A nanobody against a PemK/MazF family toxin

The surface covered by this nanobody was made of several strands, the neighbouring loops and a short piece of helix, with charged and nonpolar side chains lying among stretches of exposed backbone. It belonged to a type II toxin-antitoxin system PemK/MazF family toxin from Acidocella.

Here was the target: MGFKRWDIVRIPYPAGEKPAREHRPALVIVAGEIFKNHGLLWVLMITSVKNRGWPGDIEVGDMMAAGLGVPSVVRTAKMMTVEGREAEVIGALLGAARRQVSEQVFANMGLTGVTGPAG

And here was the starting binder: EVQLLESGGGEVQPGGSLRLSCAASGFTISDYYMSWYRQAPGKQREWVSTISPDGATFYAESVKGRFTISRDNAKNTLYLQMSSLRAEDTAVYYCAKALDPDESRIFLSNQYWGQGTLVTVKP

Predicted starting complex, target first:
Amino acid sequence: MGFKRWDIVRIPYPAGEKPAREHRPALVIVAGEIFKNHGLLWVLMITSVKNRGWPGDIEVGDMMAAGLGVPSVVRTAKMMTVEGREAEVIGALLGAARRQVSEQVFANMGLTGVTGPAG
Amino acid sequence: EVQLLESGGGEVQPGGSLRLSCAASGFTISDYYMSWYRQAPGKQREWVSTISPDGATFYAESVKGRFTISRDNAKNTLYLQMSSLRAEDTAVYYCAKALDPDESRIFLSNQYWGQGTLVTVKP
Repeated sequence: MGFKRWDIVRIPYPAGEKPAREHRPALVIVAGEIFKNHGLLWVLMITSVKNRGWPGDIEVGDMMAAGLGVPSVVRTAKMMTVEGREAEVIGALLGAARRQVSEQVFANMGLTGVTGPAG
Repeated sequence: EVQLLESGGGEVQPGGSLRLSCAASGFTISDYYMSWYRQAPGKQREWVSTISPDGATFYAESVKGRFTISRDNAKNTLYLQMSSLRAEDTAVYYCAKALDPDESRIFLSNQYWGQGTLVTVKP
């Protein structure tokens, strides 16, 4: 049926009118209703550890399960919307990295500690 | 033409040591991620260790503190120093060349593999 949160996908990059002559890995963080209703995915880009050092980067951990051939990080600061029809599942993010990514995405959105009444 | 020629495998007692070598030709190893993988009989291939172009090293949890990846750029050769060997380390060990930090090339499917060298840890 498609995609689940924590799937790792291969996507064309960059997308758009210029031919995307390359593909990059990305982590699906939202599919569900966005995919069901619009055919879209919200993803976080993945890059090799050579490019590490952005605040909020989370190590992938089990790179074999993720379908990756080099040590890599999820770059939680680089969210994109992509067409699901252009994405190919290649693996999944496993283990403690899931919680780390969730916490970091919540922080990036300014939602950390939002549990009380709205002001 | 890219070639990876592994050597140094053999039989060893538990607790012993071996050094594996991977002589590379057709490219400069310091320009690429270089890795060791292993495959035990009847099991899937598993990642062991990687050295980045910048020389940073990474290890699977099961081998941390026992194995050391290194390279000799003048000899264009990758090494895996294995110590404190255990029965579960018995496997064919493969040298692998991954593509460098072009993100389109970090997929597991974009690996060039050597032929492997057998390590057997005997009781």

Whether binding went up or down was a computed prediction, as was every structure, and no measurement confirmed either. Residues are numbered sequentially along each chain, without an antibody numbering scheme. Each variant was compared with its parent, the best design up to that point.

1. We begin in the binder's CDR3 with F107V/S109G. Phe107 had rested against the target's Arg10, His23, Arg24, Pro25 and Ile90, and Ser109 had hydrogen-bonded to that same Arg10. Predicted affinity fell sharply, and the variant could not be placed reliably on the target. Losing the broad aromatic contact was a plausible cause, although the glycine may also have loosened the loop.

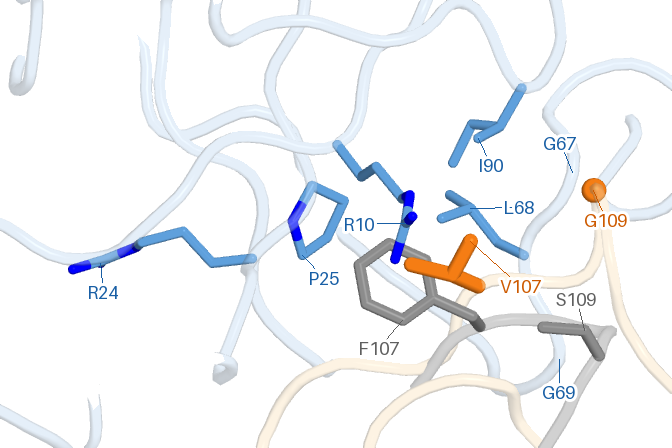
F107V/S109G near target Arg10, Arg24, Pro25 and Ile90, with old side chains in gray, new ones in orange and target residues in blue. Dashes in these pictures mark polar contacts in a single prediction; the text follows the consensus of the predictions, so the two can differ.

2. F58P changed a CDR2 residue whose ring had lain against target Val49 and Pro71. The edit was predicted to be very harmful, and no dependable model of the complex emerged. Proline both removed the ring and restricted the backbone, and either could have been responsible.

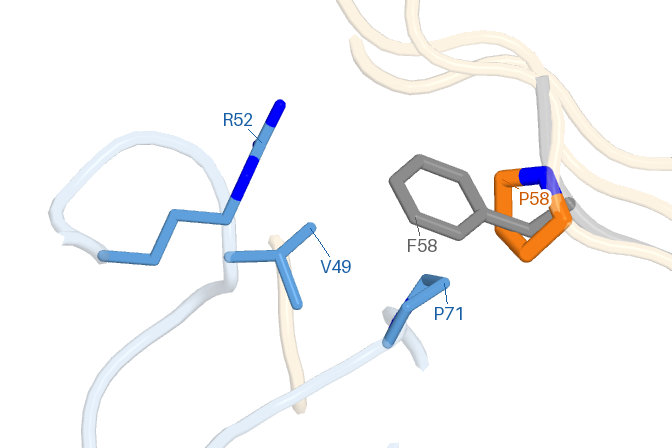
F58P, with the variant laid onto the parent's pose, beside target Val49, Arg52 and Pro71.

3. S109F put a large ring in place of the CDR3 serine that had hydrogen-bonded to target Arg10. This variant was far inferior by the score. Its position on the target was uncertain, so crowding by the ring was only a possible explanation.

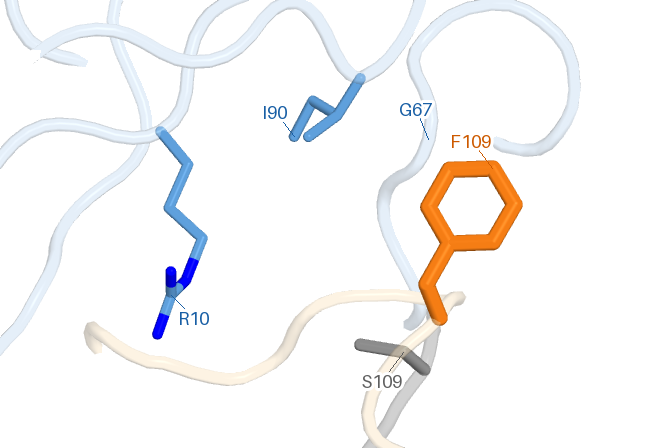
S109F with target Arg10, Gly67 and Ile90.

4. Next came Y33N/L108K. In CDR1, Tyr33 had touched target Val70 and hydrogen-bonded to the backbone of Lys50. In CDR3, Leu108 had lain along target Met64, Gly67, Leu68 and Gly69, with a backbone hydrogen bond to Gly67. Predicted binding was greatly reduced, and no convincing bound arrangement remained. Both edits made largely nonpolar contacts more polar, but their effects could not be separated.

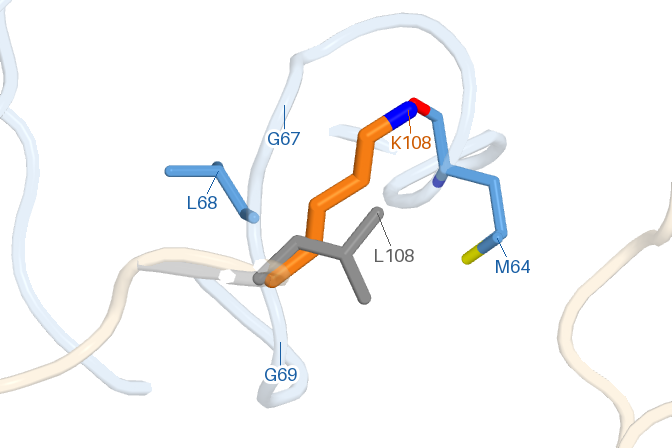
The L108K edit beside target Met64, Gly67, Leu68 and Gly69.

5. Y33F/S52I removed the hydroxyl from binder Tyr33, which had bonded to the backbone of target Lys50, and enlarged CDR2 Ser52, which had made no consistent contact. Predicted affinity rose, and this variant became the parent. Phe33 met target Ser48, Lys50 and Val70, while Ile52 also reached Lys50. Elsewhere, binder Trp47 gained contact with target Pro71 and binder Ile106 with target Ser48, while Ser109 lost its bond to target Arg10. Lysine has a long hydrocarbon stem, so nonpolar neighbours may have suited it, though neither edit could take the credit alone.

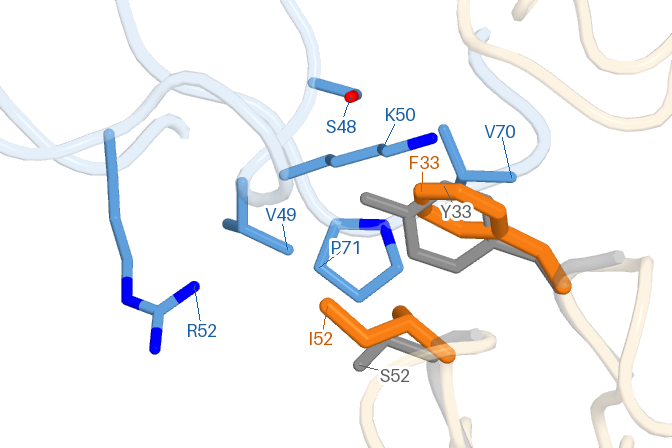
Y33F/S52I among target Ser48, Val49, Lys50 and Val70.

6. L108G stripped away the CDR3 side chain that had covered target Met64 and the loop from Gly67 to Gly69. The edit was predicted to be harmful. Gly108 kept no lasting contact, and the binder shifted, so that its Arg105 formed a backbone bond with target Gly69 and its Phe107 reached target Met64. Other contacts disappeared, including the bond from binder Glu103 to target Asn51. The rearrangement apparently did not make up for the missing leucine.

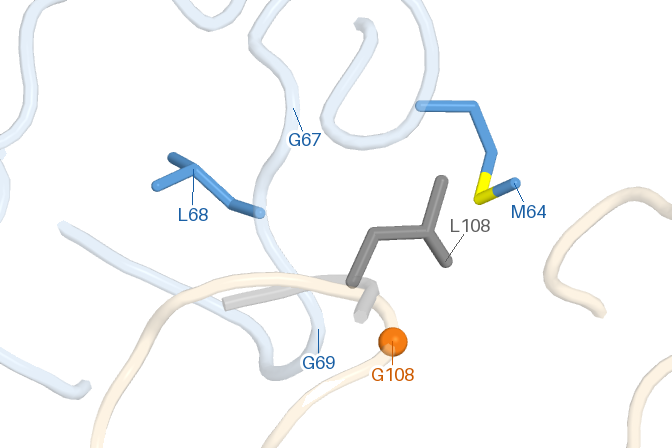
L108G facing target Met64, Gly67, Leu68 and Gly69.

7. Q111L replaced a CDR3 glutamine that had touched target Gly69 and hydrogen-bonded to its backbone. Predicted binding was improved, and the edit was carried forward. Leu111 still lay against Gly69, now without the hydrogen bond. A polar group must give up water to bond at an interface, so the glutamine may have earned less than a simple nonpolar contact did.

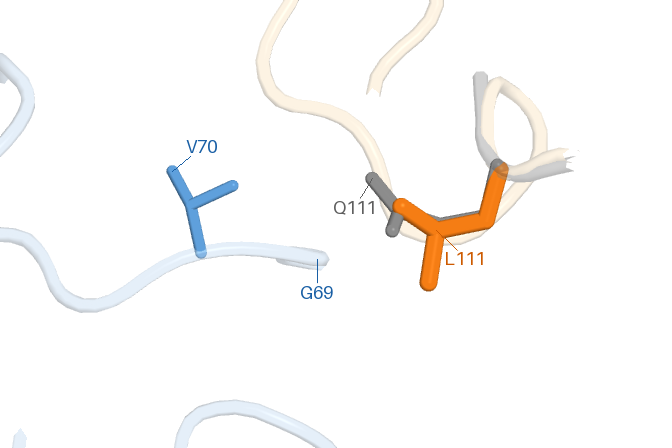
Q111L next to target Gly69 and Val70.

8. T50M/L108H altered CDR2 Thr50, which had touched target Pro71, together with the leucine that had covered target Met64 and Gly67 to Gly69. Predicted affinity dropped steeply, and the complex could not be modelled with confidence. Methionine may have been too long, or histidine too polar and rigid, but there were no contacts to settle the matter.

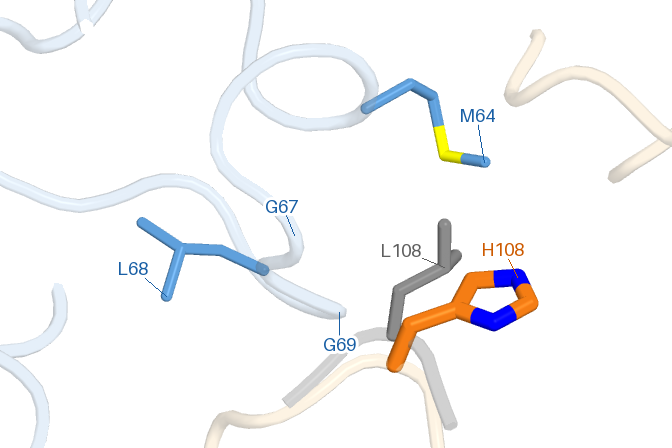
The L108H edit with target Met64, Gly67, Leu68 and Gly69.

9. A98L lengthened a residue near the start of CDR3, where alanine had only grazed target Val70. The variant was superior by the score and became the new parent. Leu98 now made a fuller contact with Val70, probably filling spare room beside a nonpolar side chain that the binder's Phe33 also touched.

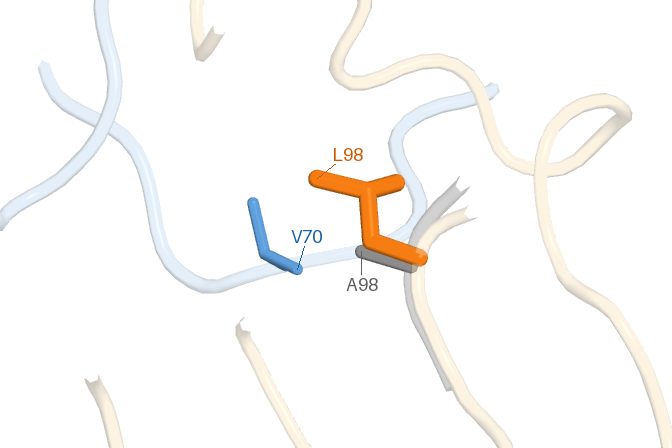
A98L beside target Val70.

10. Now consider S35Y/S104R. In this parent, CDR1 Ser35 had just brushed target Gly69, and CDR3 Ser104 had hydrogen-bonded to target Glu22. The pair was predicted to be strongly harmful. Yet Tyr35 reached target Met63 and bonded to the Gly69 backbone, Arg104 formed a salt bridge with Glu22, and binder Asp54 formed another with target Arg52. Against that, the binder's Phe33, Tyr37 and Trp47 lost their respective contacts with target Ser48, Gly69 and Pro71. The bulkier residues may have disturbed the existing fit by more than their new interactions repaid.

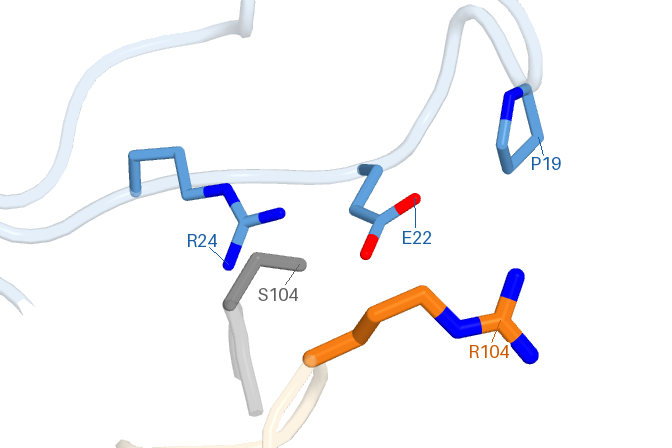
The S104R edit near target Pro19, Glu22 and Arg24.

11. E103L/L108Q changed two CDR3 residues. Glu103 had hydrogen-bonded to target Asn51, and Leu108 had held its patch around target Met64, with the backbone bond to Gly67. Predicted binding was much reduced. Leu103 touched target Lys50 instead, while Gln108 stayed against Met64, Gly67 and Leu68 and bonded to the Leu68 backbone, but lacked the Gly67 bond and the Gly69 contact. A polar amide may have suited that patch poorly, although either edit could have contributed.

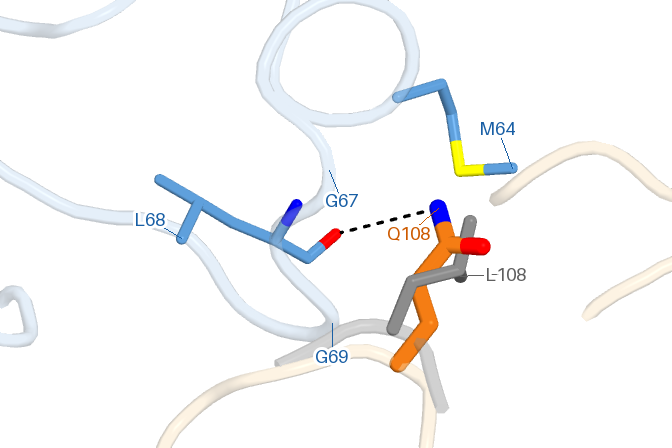
The L108Q edit of this pair, with target Met64, Gly67, Leu68 and Gly69.

12. S104N exchanged the CDR3 serine that had bonded to target Glu22 for a slightly larger polar residue. Predicted binding was essentially unchanged, and the parent was retained. Asn104 bonded to target Thr47 instead, so one polar contact seemed to stand in for another.

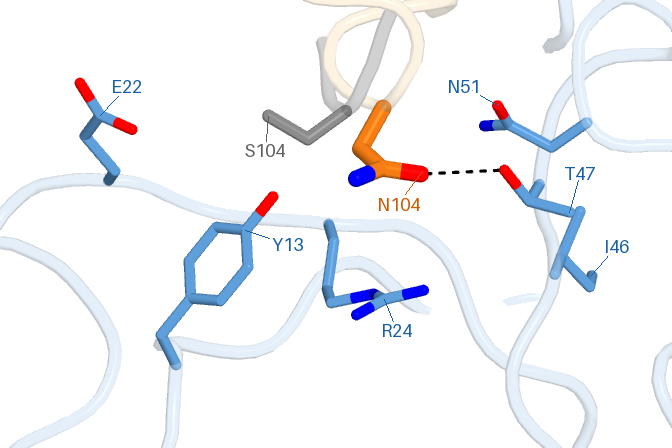
S104N among target Glu22, Arg24, Thr47 and Asn51.

13. E103G removed the CDR3 side chain that had hydrogen-bonded to target Asn51. The edit was predicted to be harmless, though it brought no gain and was not kept. Gly103 made only a glancing contact with target Ser48, which suggested that the bond to Asn51 had been worth little overall.

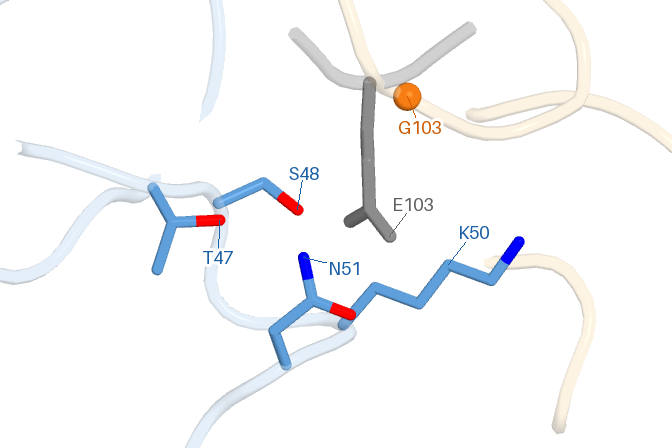
E103G near target Thr47, Ser48, Lys50 and Asn51.

14. F58Y added a hydroxyl to the CDR2 ring that, in this parent, had rested against target Val49, Arg52 and Pro71. Predicted affinity stayed about level, and the parent remained. Tyr58 kept the contacts with Val49 and Pro71 and hydrogen-bonded to Arg52. Taken with the proline variant, this suggested that an aromatic ring suited the site and that the extra bond added little.

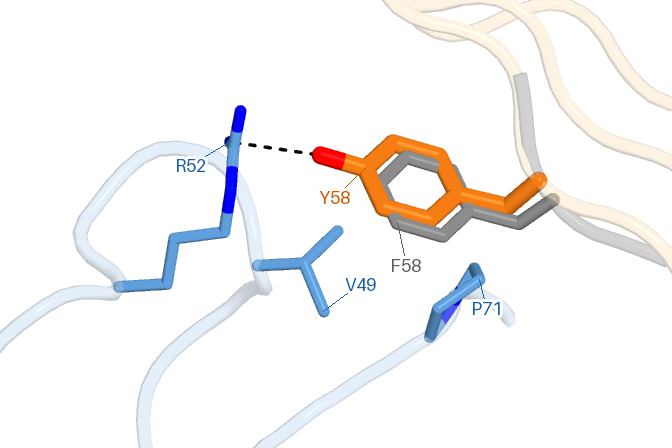
F58Y against target Val49, Arg52 and Pro71.

15. T50F/S104V enlarged the CDR2 threonine that had touched target Pro71 and replaced the CDR3 serine bonded to target Glu22. By the score, the variant was far inferior. Phe50 contacted target Val70 and Pro71, while Val104 lost the bond and merely skimmed target His23, Arg24 and Pro25. Crowding at position 50 or lost polarity at 104 might have mattered, but the contacts did not clearly explain so large a fall.

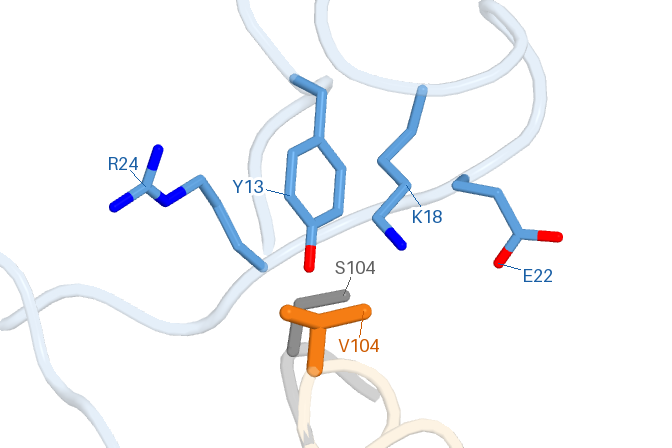
The S104V edit with target Tyr13, Lys18, Glu22 and Arg24.

16. L108Q, now on its own, replaced the leucine that had spanned target Met64 and Gly67 to Gly69. Predicted binding was reduced. Gln108 kept Met64, Gly67 and the backbone bond, but lost Leu68 and Gly69, so leucine's nonpolar shape probably fitted better. The fall was smaller than with E103L/L108Q, implying that Leu103 had added a cost in that pair, even though glycine was tolerated there.

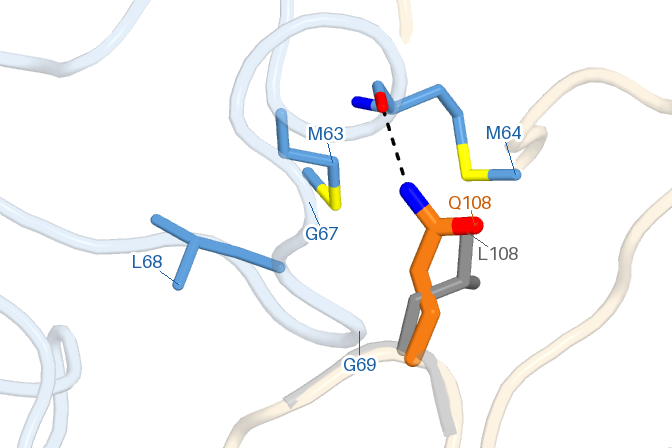
L108Q alone beside target Met63, Met64, Gly67, Leu68 and Gly69.

The best design overall was therefore variant 9, which carried Y33F/S52I/A98L/Q111L. Its predicted binding was far better than that of the start, and its interface was modelled with confidence.

Its sequence was: EVQLLESGGGEVQPGGSLRLSCAASGFTISDYFMSWYRQAPGKQREWVSTIIPDGATFYAESVKGRFTISRDNAKNTLYLQMSSLRAEDTAVYYCAKLLDPDESRIFLSNLYWGQGTLVTVKP

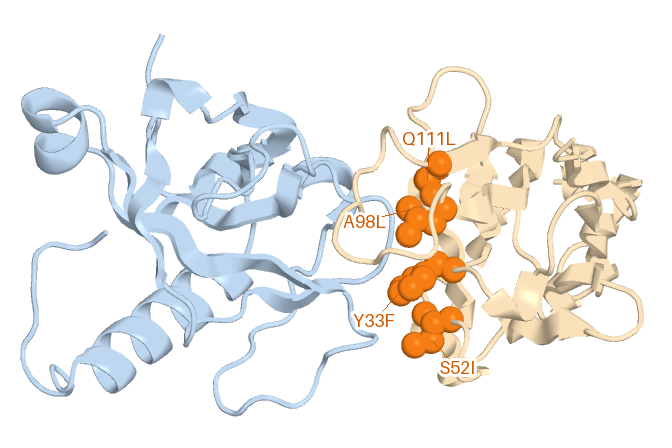
The whole final complex, with the target in pale blue, the binder in pale orange and the side chains that differ from the start as orange spheres.

So what did this target want from a binder? The predictions favored nonpolar cover around the target loop from Gly67 to Pro71, with hydrogen bonds to its backbone. In CDR3, Ile106 and Leu108 bonded through their own backbones to target Gly69 and Gly67, while Phe107 spread over the strands around target Pro25. Leucine was preferred at binder positions 98, 108 and 111. Outside CDR3, the predictions favored Phe33 and Ile52 together against target Lys50, and an aromatic ring at position 58 over target Val49 and Pro71. The framework's Tyr37 and Trp47 covered the target's helical Met64 and Met63.

The predictions argued against glycine or polar residues at binder position 108, proline at 58 and phenylalanine at 109. Shrinking Phe107 or enlarging Ser35 or Thr50 also looked risky, though those edits came only in pairs. Positions 103 and 104 tolerated glycine and asparagine respectively, and an added hydrogen bond or salt bridge was no guarantee of progress. The predicted gains came with well-fitting nonpolar side chains beside target Lys50, Gly69 and Val70.